# Fitting a Nanobody to a CdiI Domain Protein

The target is a CdiI immunity protein domain-containing protein from Curtobacterium, possibly a single domain of it. The site is a largely helical surface where aromatic side chains lie beside acidic ones.

Target sequence: MPHAVRTGTSVFTGGTDDANRIVAHALDANHLRIRTWVADDCPKPLRVYAVPGGVTGRGMPFGEVQDLDAVRVVLTAAPDRPAGYTVLTAYPAVASITATNFDAFDDFVGAYFHQDWADAPYGAADALEHYLAISSDDDQRALLGDVRDLDEVLPDAAALGGRLVELDCNYVPAEEGLDDREWLRQVAQRVETGLAGV

Starting nanobody: EVQLVESGGGLVKPGGSLRLSCAASGFTFSEYYMAWFRQAPGKEREFVSAILPNGITFYVDSVKGRFTISRDNAKNSLYLQMNSLRAEDTAVYYCAALPGRGGRFDRDAYWGQGTLVTVSS

Predicted starting complex, target first:
Amino acid sequence: MPHAVRTGTSVFTGGTDDANRIVAHALDANHLRIRTWVADDCPKPLRVYAVPGGVTGRGMPFGEVQDLDAVRVVLTAAPDRPAGYTVLTAYPAVASITATNFDAFDDFVGAYFHQDWADAPYGAADALEHYLAISSDDDQRALLGDVRDLDEVLPDAAALGGRLVELDCNYVPAEEGLDDREWLRQVAQRVETGLAGV
Amino acid sequence: EVQLVESGGGLVKPGGSLRLSCAASGFTFSEYYMAWFRQAPGKEREFVSAILPNGITFYVDSVKGRFTISRDNAKNSLYLQMNSLRAEDTAVYYCAALPGRGGRFDRDAYWGQGTLVTVSS
Repeated sequence: MPHAVRTGTSVFTGGTDDANRIVAHALDANHLRIRTWVADDCPKPLRVYAVPGGVTGRGMPFGEVQDLDAVRVVLTAAPDRPAGYTVLTAYPAVASITATNFDAFDDFVGAYFHQDWADAPYGAADALEHYLAISSDDDQRALLGDVRDLDEVLPDAAALGGRLVELDCNYVPAEEGLDDREWLRQVAQRVETGLAGV
Repeated sequence: EVQLVESGGGLVKPGGSLRLSCAASGFTFSEYYMAWFRQAPGKEREFVSAILPNGITFYVDSVKGRFTISRDNAKNSLYLQMNSLRAEDTAVYYCAALPGRGGRFDRDAYWGQGTLVTVSS
């Protein structure tokens, strides 16, 4: 049964050459982060973000078709390539001035609540348990910090929902009877409990 | 005593297929979170795929669409069907069993000895 999605699917509106230029811009803008990630042997897929100037594509992140002006690029390890990585996927996204401030949350949602979330064979609780089962203490502490910051700095439900759209989080907690803040607090509580229980 | 014994590894050309098996004993197999991890030379062990007691599956993105995890609870066996193999899939593949949803593979799991998969021209 398909999941509801928050931001939906987006598409590049330029030709292949334009899409390649946009992706190349994103890789260049994030070169230090990528270089560090490669130096750590690409421990998990890396999602980077850029605002290249101008329209990148179209999508329905707020329920109506609109132009998008940012791009997200997902990288994966490719030891047989000179760079050590390859682009797994890329897609237009909503511009966000704070997207890079929540790197651990971005990694979590990028792995599980991506644009293909509607057809995922797992639920949100399964996603979190899987993430916790395979992640390190440092990853989990970083996630906990990001989730608490999202909870603390955004005063109302509309601001939080809008921020989650900007972070490209497609999970819709209302399908399980939760609002976004209740969900974030459940994530924080579960992560905190797992860290303490060791 | 918990035991996990992997088999089915070997040498295969790029584009080829292999099916890995893991025979499990010493625990209630149907209640365990089962997974495959792999470790390439000089790299840390990485997650490949998992299957939960309720049948939900997970895959690392690099194998999605090419690998299929399954379990046969009657035979206490875990499987990994690997298709369209690439050079970067070369690794020792480990079967892992995690007794609870609250645990972690790096601390709380039982591990097999591994089976070598080599993808080479």

All structures and binding effects described here are computed by a predictive model, not measured at the bench. Numbering is sequential along each chain, without an antibody scheme. Each candidate is made from, and compared with, the best design so far, called the working design.

## The three CDR loops

The first candidate carries Tyr33→Arg in CDR1, where the tyrosine grazes target Glu129 and Ala133. The mutation is predicted to weaken binding greatly, and no reliable pose emerges. A nearby glutamate is apparently not enough to make arginine fit, though the tyrosine's light contacts do not explain so large a loss.

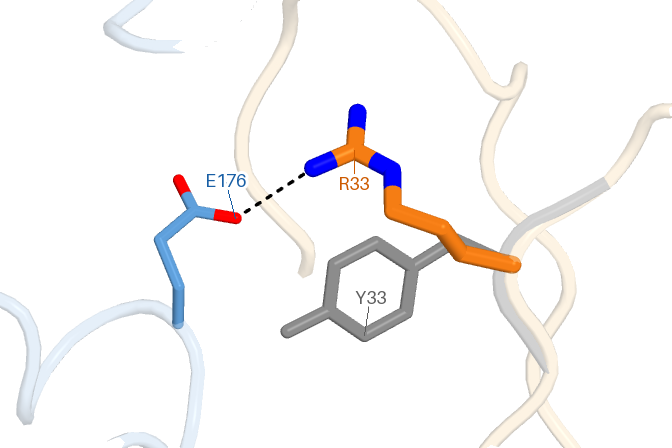
Tyr33→Arg with target Glu176, the old binder overlaid on the new pose; old side chains are gray, new ones orange and target residues blue. Dashes in these pictures mark polar contacts in a single prediction; the text counts only contacts that most of the models share.

Phe58→Met/Arg101→Lys alters CDR2 and CDR3. Binder Phe58 nestles against target Tyr112, Tyr122, Asp126, Ala127 and His130, while binder Arg101 just reaches target Glu129 and Arg190. The pair is expected to hurt badly, leaving the nanobody's placement uncertain. Methionine may be a poor substitute for a flat ring in this aromatic patch, but neither mutation is tested alone.

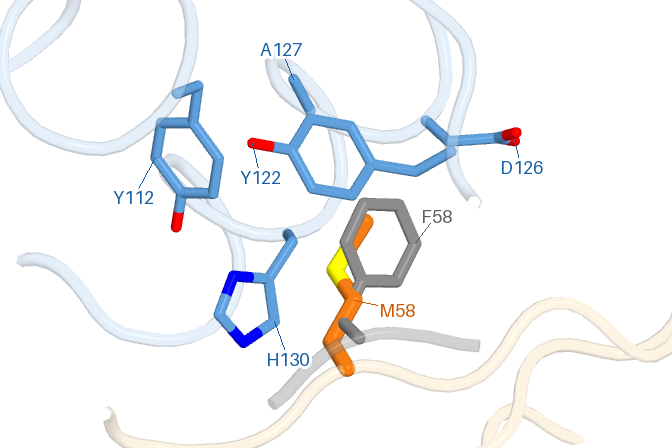
Phe58→Met with target Tyr112, Tyr122, Asp126, Ala127 and His130.

Phe105→Leu/Arg107→Glu lies within CDR3. The phenylalanine rests on target Ala133, their backbones sharing a hydrogen bond, and the arginine brushes target Asp137. This combination is predicted to weaken binding sharply, with no dependable complex. Glutamate could repel the aspartate, and leucine may support the loop less well.

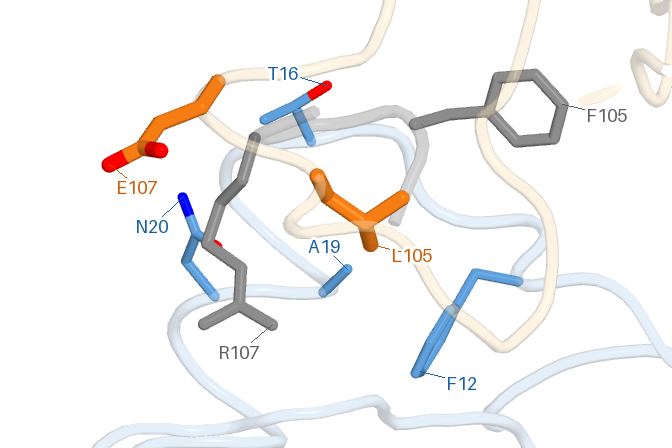
Phe105→Leu/Arg107→Glu in overlay, with target Phe12, Thr16, Ala19 and Asn20.

Next comes Phe58→Ala/Arg104→His. The phenylalanine occupies the aromatic patch; the CDR3 arginine hydrogen-bonds to the target's Ser135 backbone, lies against Ser136 and forms a salt bridge with Asp137. The mutations are expected to hurt severely, and the pose is unresolved. Alanine removes the ring and histidine is mostly uncharged, so both packing and ion pairing plausibly suffer.

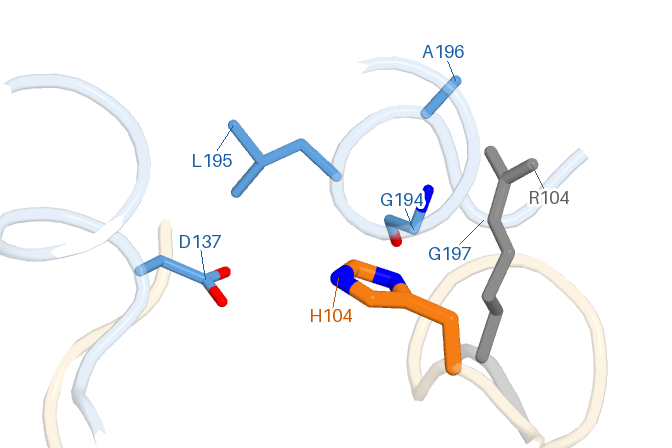
Arg104→His in overlay, with target Asp137 and Gly194 through Gly197.

In Leu98→Gly/Arg101→Gly, both original CDR3 residues make only light contact, the leucine with target Ala133 and the arginine with target Glu129 and Arg190. Binding is predicted to weaken greatly. No trustworthy pose results, perhaps because the added glycines leave the loop too flexible.

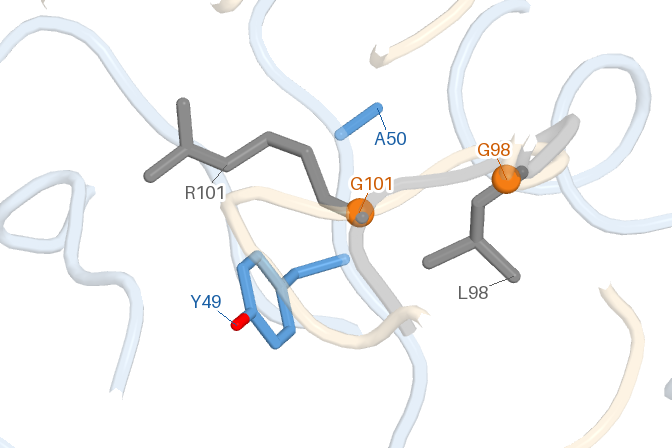
Leu98→Gly/Arg101→Gly in overlay, with target Tyr49 and Ala50.

Arg101→Thr/Gly102→Lys moves a positive charge one step along CDR3, where both old residues skim target Glu129 and Arg190. This is expected to hurt badly, and the model cannot place the binder with confidence. The loop may need glycine's small size or backbone freedom at position 102.

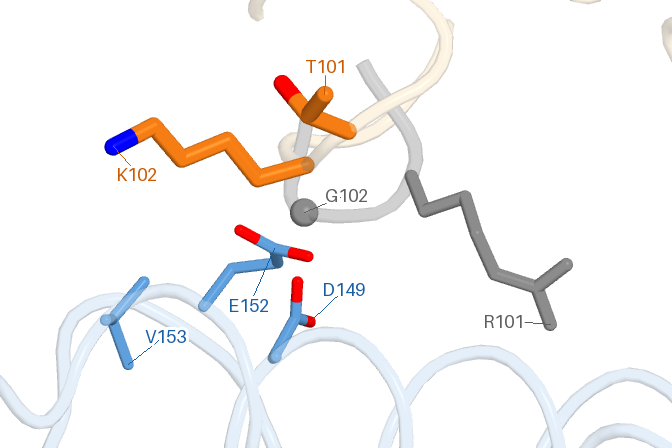
Arg101→Thr/Gly102→Lys in overlay, with target Asp149, Glu152 and Val153.

Gly102→Asp/Arg104→Lys replaces the glycine near target Glu129 and the arginine paired with target Asp137. Together they are predicted to weaken binding severely, without a settled pose. The new aspartate may repel the glutamate, while lysine keeps the charge but lacks arginine's broad hydrogen-bonding head.

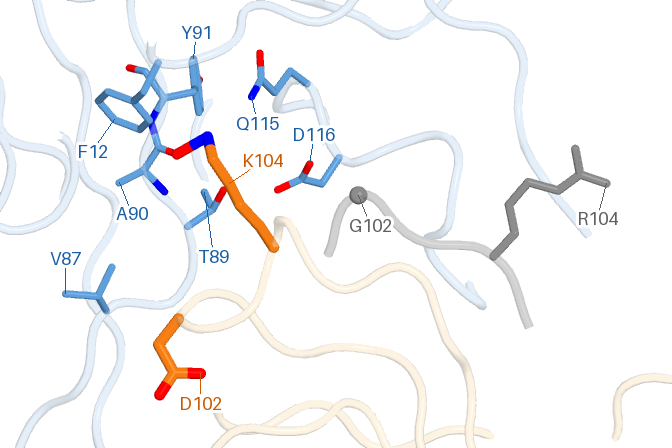
Gly102→Asp/Arg104→Lys in overlay, with target residues including Phe12, Tyr91, Gln115 and Asp116.

## The CDR2 face and neighboring CDR3

Ala50→His changes a small CDR2 residue that scarcely reaches target His130. The mutation is predicted to strengthen binding. The new histidine lies against His130 and hydrogen-bonds to it, probably filling space that alanine leaves empty. This candidate becomes the working design.

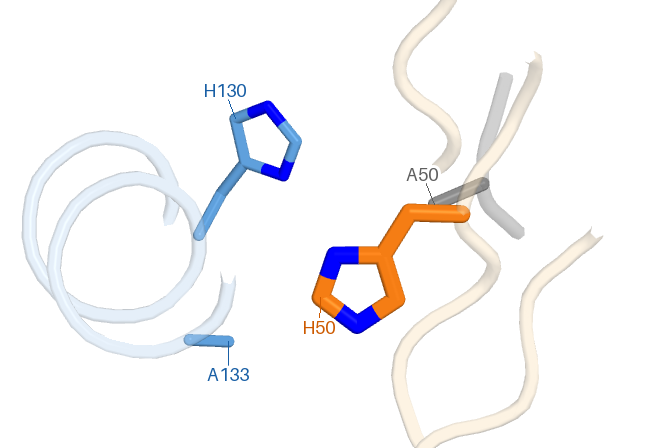
Ala50→His with target His130 and Ala133.

Phe58→His/Arg104→Leu exchanges the ring in the aromatic patch and the arginine that contacts target Ser136 and pairs with Asp137. It is expected to hurt greatly, and no credible pose is found. Leucine cannot form a salt bridge, and histidine may be too small or polar for the patch.

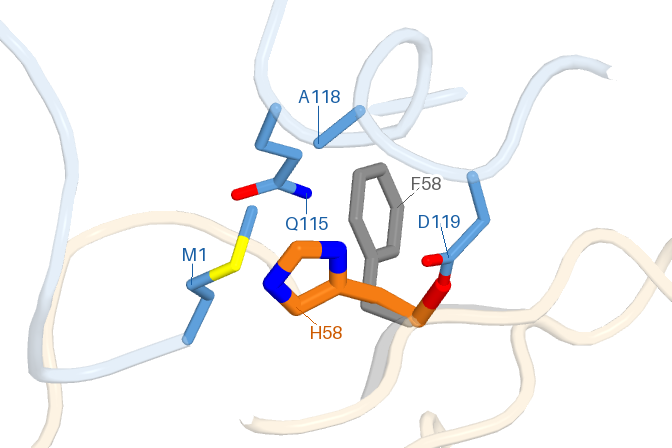
Phe58→His in overlay, with target Met1, Gln115, Ala118 and Asp119.

Phe58→Arg/Gly102→Thr replaces the same ring, along with the glycine now grazing target Glu129, Arg190 and Gly194. Binding is predicted to weaken sharply, and the arrangement becomes uncertain. Burying a charge in the patch could be costly, as could a branched side chain within the loop.

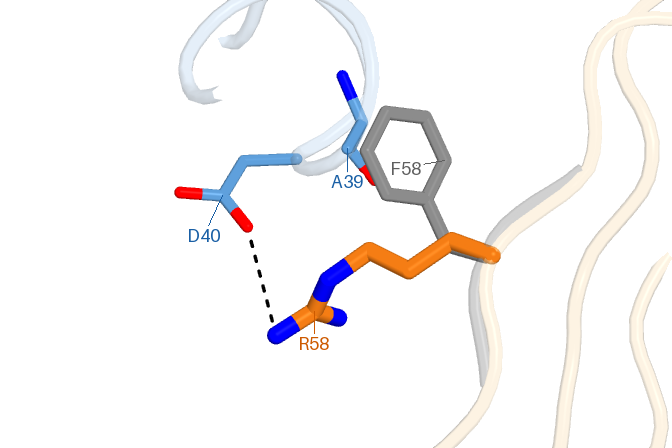
Phe58→Arg in overlay, with target Ala39 and Asp40.

In Ile56→Val/Gly103→Arg, the CDR2 isoleucine leans on target Tyr122 and Asp126, and the CDR3 glycine brushes target Leu132 and Ala133. The pair is expected to help, and both mutations join the working design. Each new residue keeps its predecessor's contacts, while binder Arg107 loses a salt bridge with target Asp137. These contacts do not explain the gain.

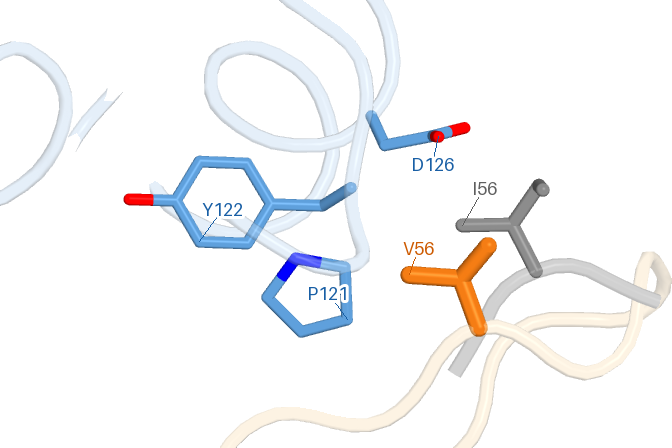
Ile56→Val with target Pro121, Tyr122 and Asp126.

Val56→Ile/Phe58→Val restores isoleucine where valine meets target Tyr122 and Asp126, and replaces the ring in the aromatic patch. This is predicted to weaken binding greatly, leaving no reliable pose. Since earlier working designs accommodate isoleucine, losing the ring is the likelier cause.

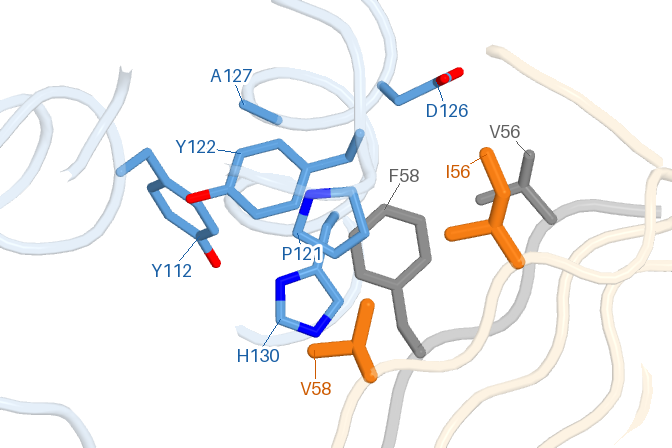
Val56→Ile/Phe58→Val with target residues including Tyr112, Tyr122, Asp126 and His130.

## Around the target's Glu129 and Asp137

Tyr33→Leu/Arg104→Ser changes the tyrosine bordering target Glu129 and the arginine bridging to target Asp137. The mutations are expected to hurt badly. Leucine finds no stable contact, serine hydrogen-bonds to the target's Ser135 backbone, and binder Arg101 loses a salt bridge with target Glu129. Binder Arg107 now pairs with target Asp137, and binder Arg103 hydrogen-bonds to the backbone of target Val198, but these gains apparently cannot offset the losses.

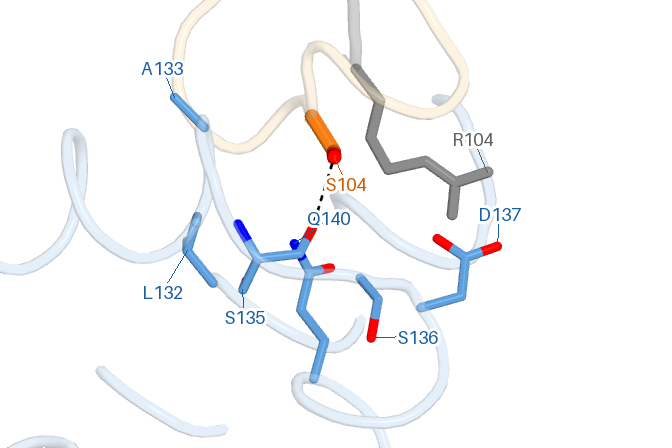
Arg104→Ser with target residues including Ser135, Ser136, Asp137 and Gln140.

Tyr33→His/Arg101→Gly replaces the same tyrosine and an arginine that forms a salt bridge with target Glu129 while lying close to target Arg190. The combination is predicted to strengthen binding and becomes the working design. Both new residues touch the target only lightly, but the backbone of binder Gly102 gains a hydrogen bond to target Glu129, and binder Arg107 regains its bridge to target Asp137. Packing is lost between binder Arg104 and target Asp137, and between binder Phe105 and target Ile134.

Relief of repulsion between arginines may contribute, although neither mutation is isolated. Gly101 is evidently acceptable here, so its earlier poor showing may reflect Leu98→Gly or the different background.

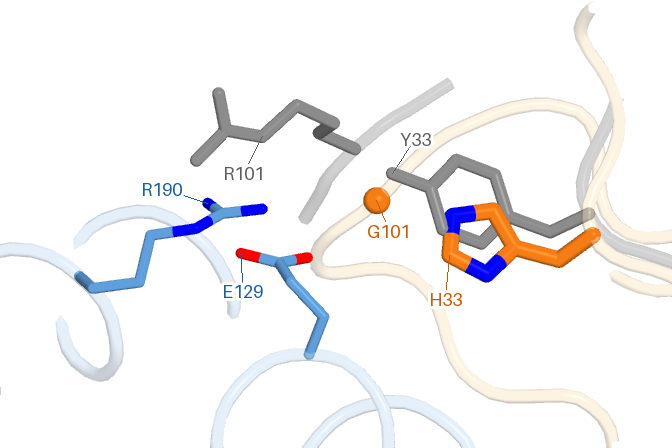
Tyr33→His/Arg101→Gly with target Glu129 and Arg190.

Phe58→Ile/Gly101→Asp alters the ring in the aromatic patch and the glycine that skims target Glu129 and Arg190. It is expected to hurt severely. The pose shifts: isoleucine retains only target Tyr122 and His130 from the patch, and aspartate presses against the like-charged target Glu129. Reduced packing and repulsion probably both contribute.

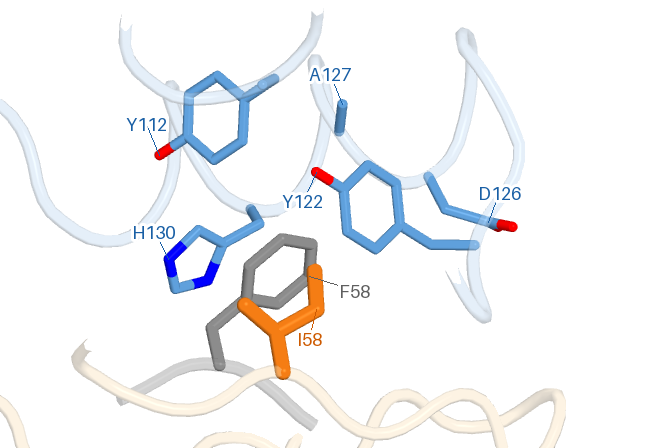
Phe58→Ile with target Tyr112, Tyr122, Asp126, Ala127 and His130.

## The whole interface

The best design carries Tyr33→His/Ala50→His/Ile56→Val/Arg101→Gly/Gly103→Arg, which together are predicted to strengthen binding greatly over the starting nanobody.

Final sequence: EVQLVESGGGLVKPGGSLRLSCAASGFTFSEYHMAWFRQAPGKEREFVSHILPNGVTFYVDSVKGRFTISRDNAKNSLYLQMNSLRAEDTAVYYCAALPGGGRRFDRDAYWGQGTLVTVSS

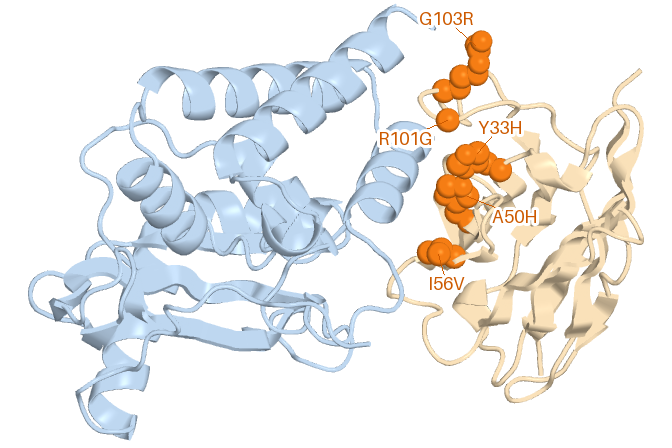
The final complex, with the target pale blue, the binder pale orange and side chains that differ from the start as orange spheres.

On the aromatic side, the predictions favor phenylalanine at binder position 58 and a hydrogen-bonding histidine at 50, the only gain traced to a single mutation. Around them, binder Phe47 covers target His130 and Ile134, while binder Leu52, Asn54 and Val56 meet target Asp126, the asparagine through a hydrogen bond.

In CDR3, they favor arginines at 104 and 107 to pair with target Asp137, hydrophobic Leu98 and Phe105 against target Ala133, and glycine at 102, whose backbone bonds to target Glu129. Binder His33 with Gly101, and Val56 with Arg103, are supported only as pairs.

The predictions disfavor arginine at binder position 33, acidic side chains facing target Glu129 or Asp137, and replacing binder Phe58, Gly102 or Arg104. Except for the first, these cautions rest on paired mutations, so they describe recurring patterns rather than the cost of any single change.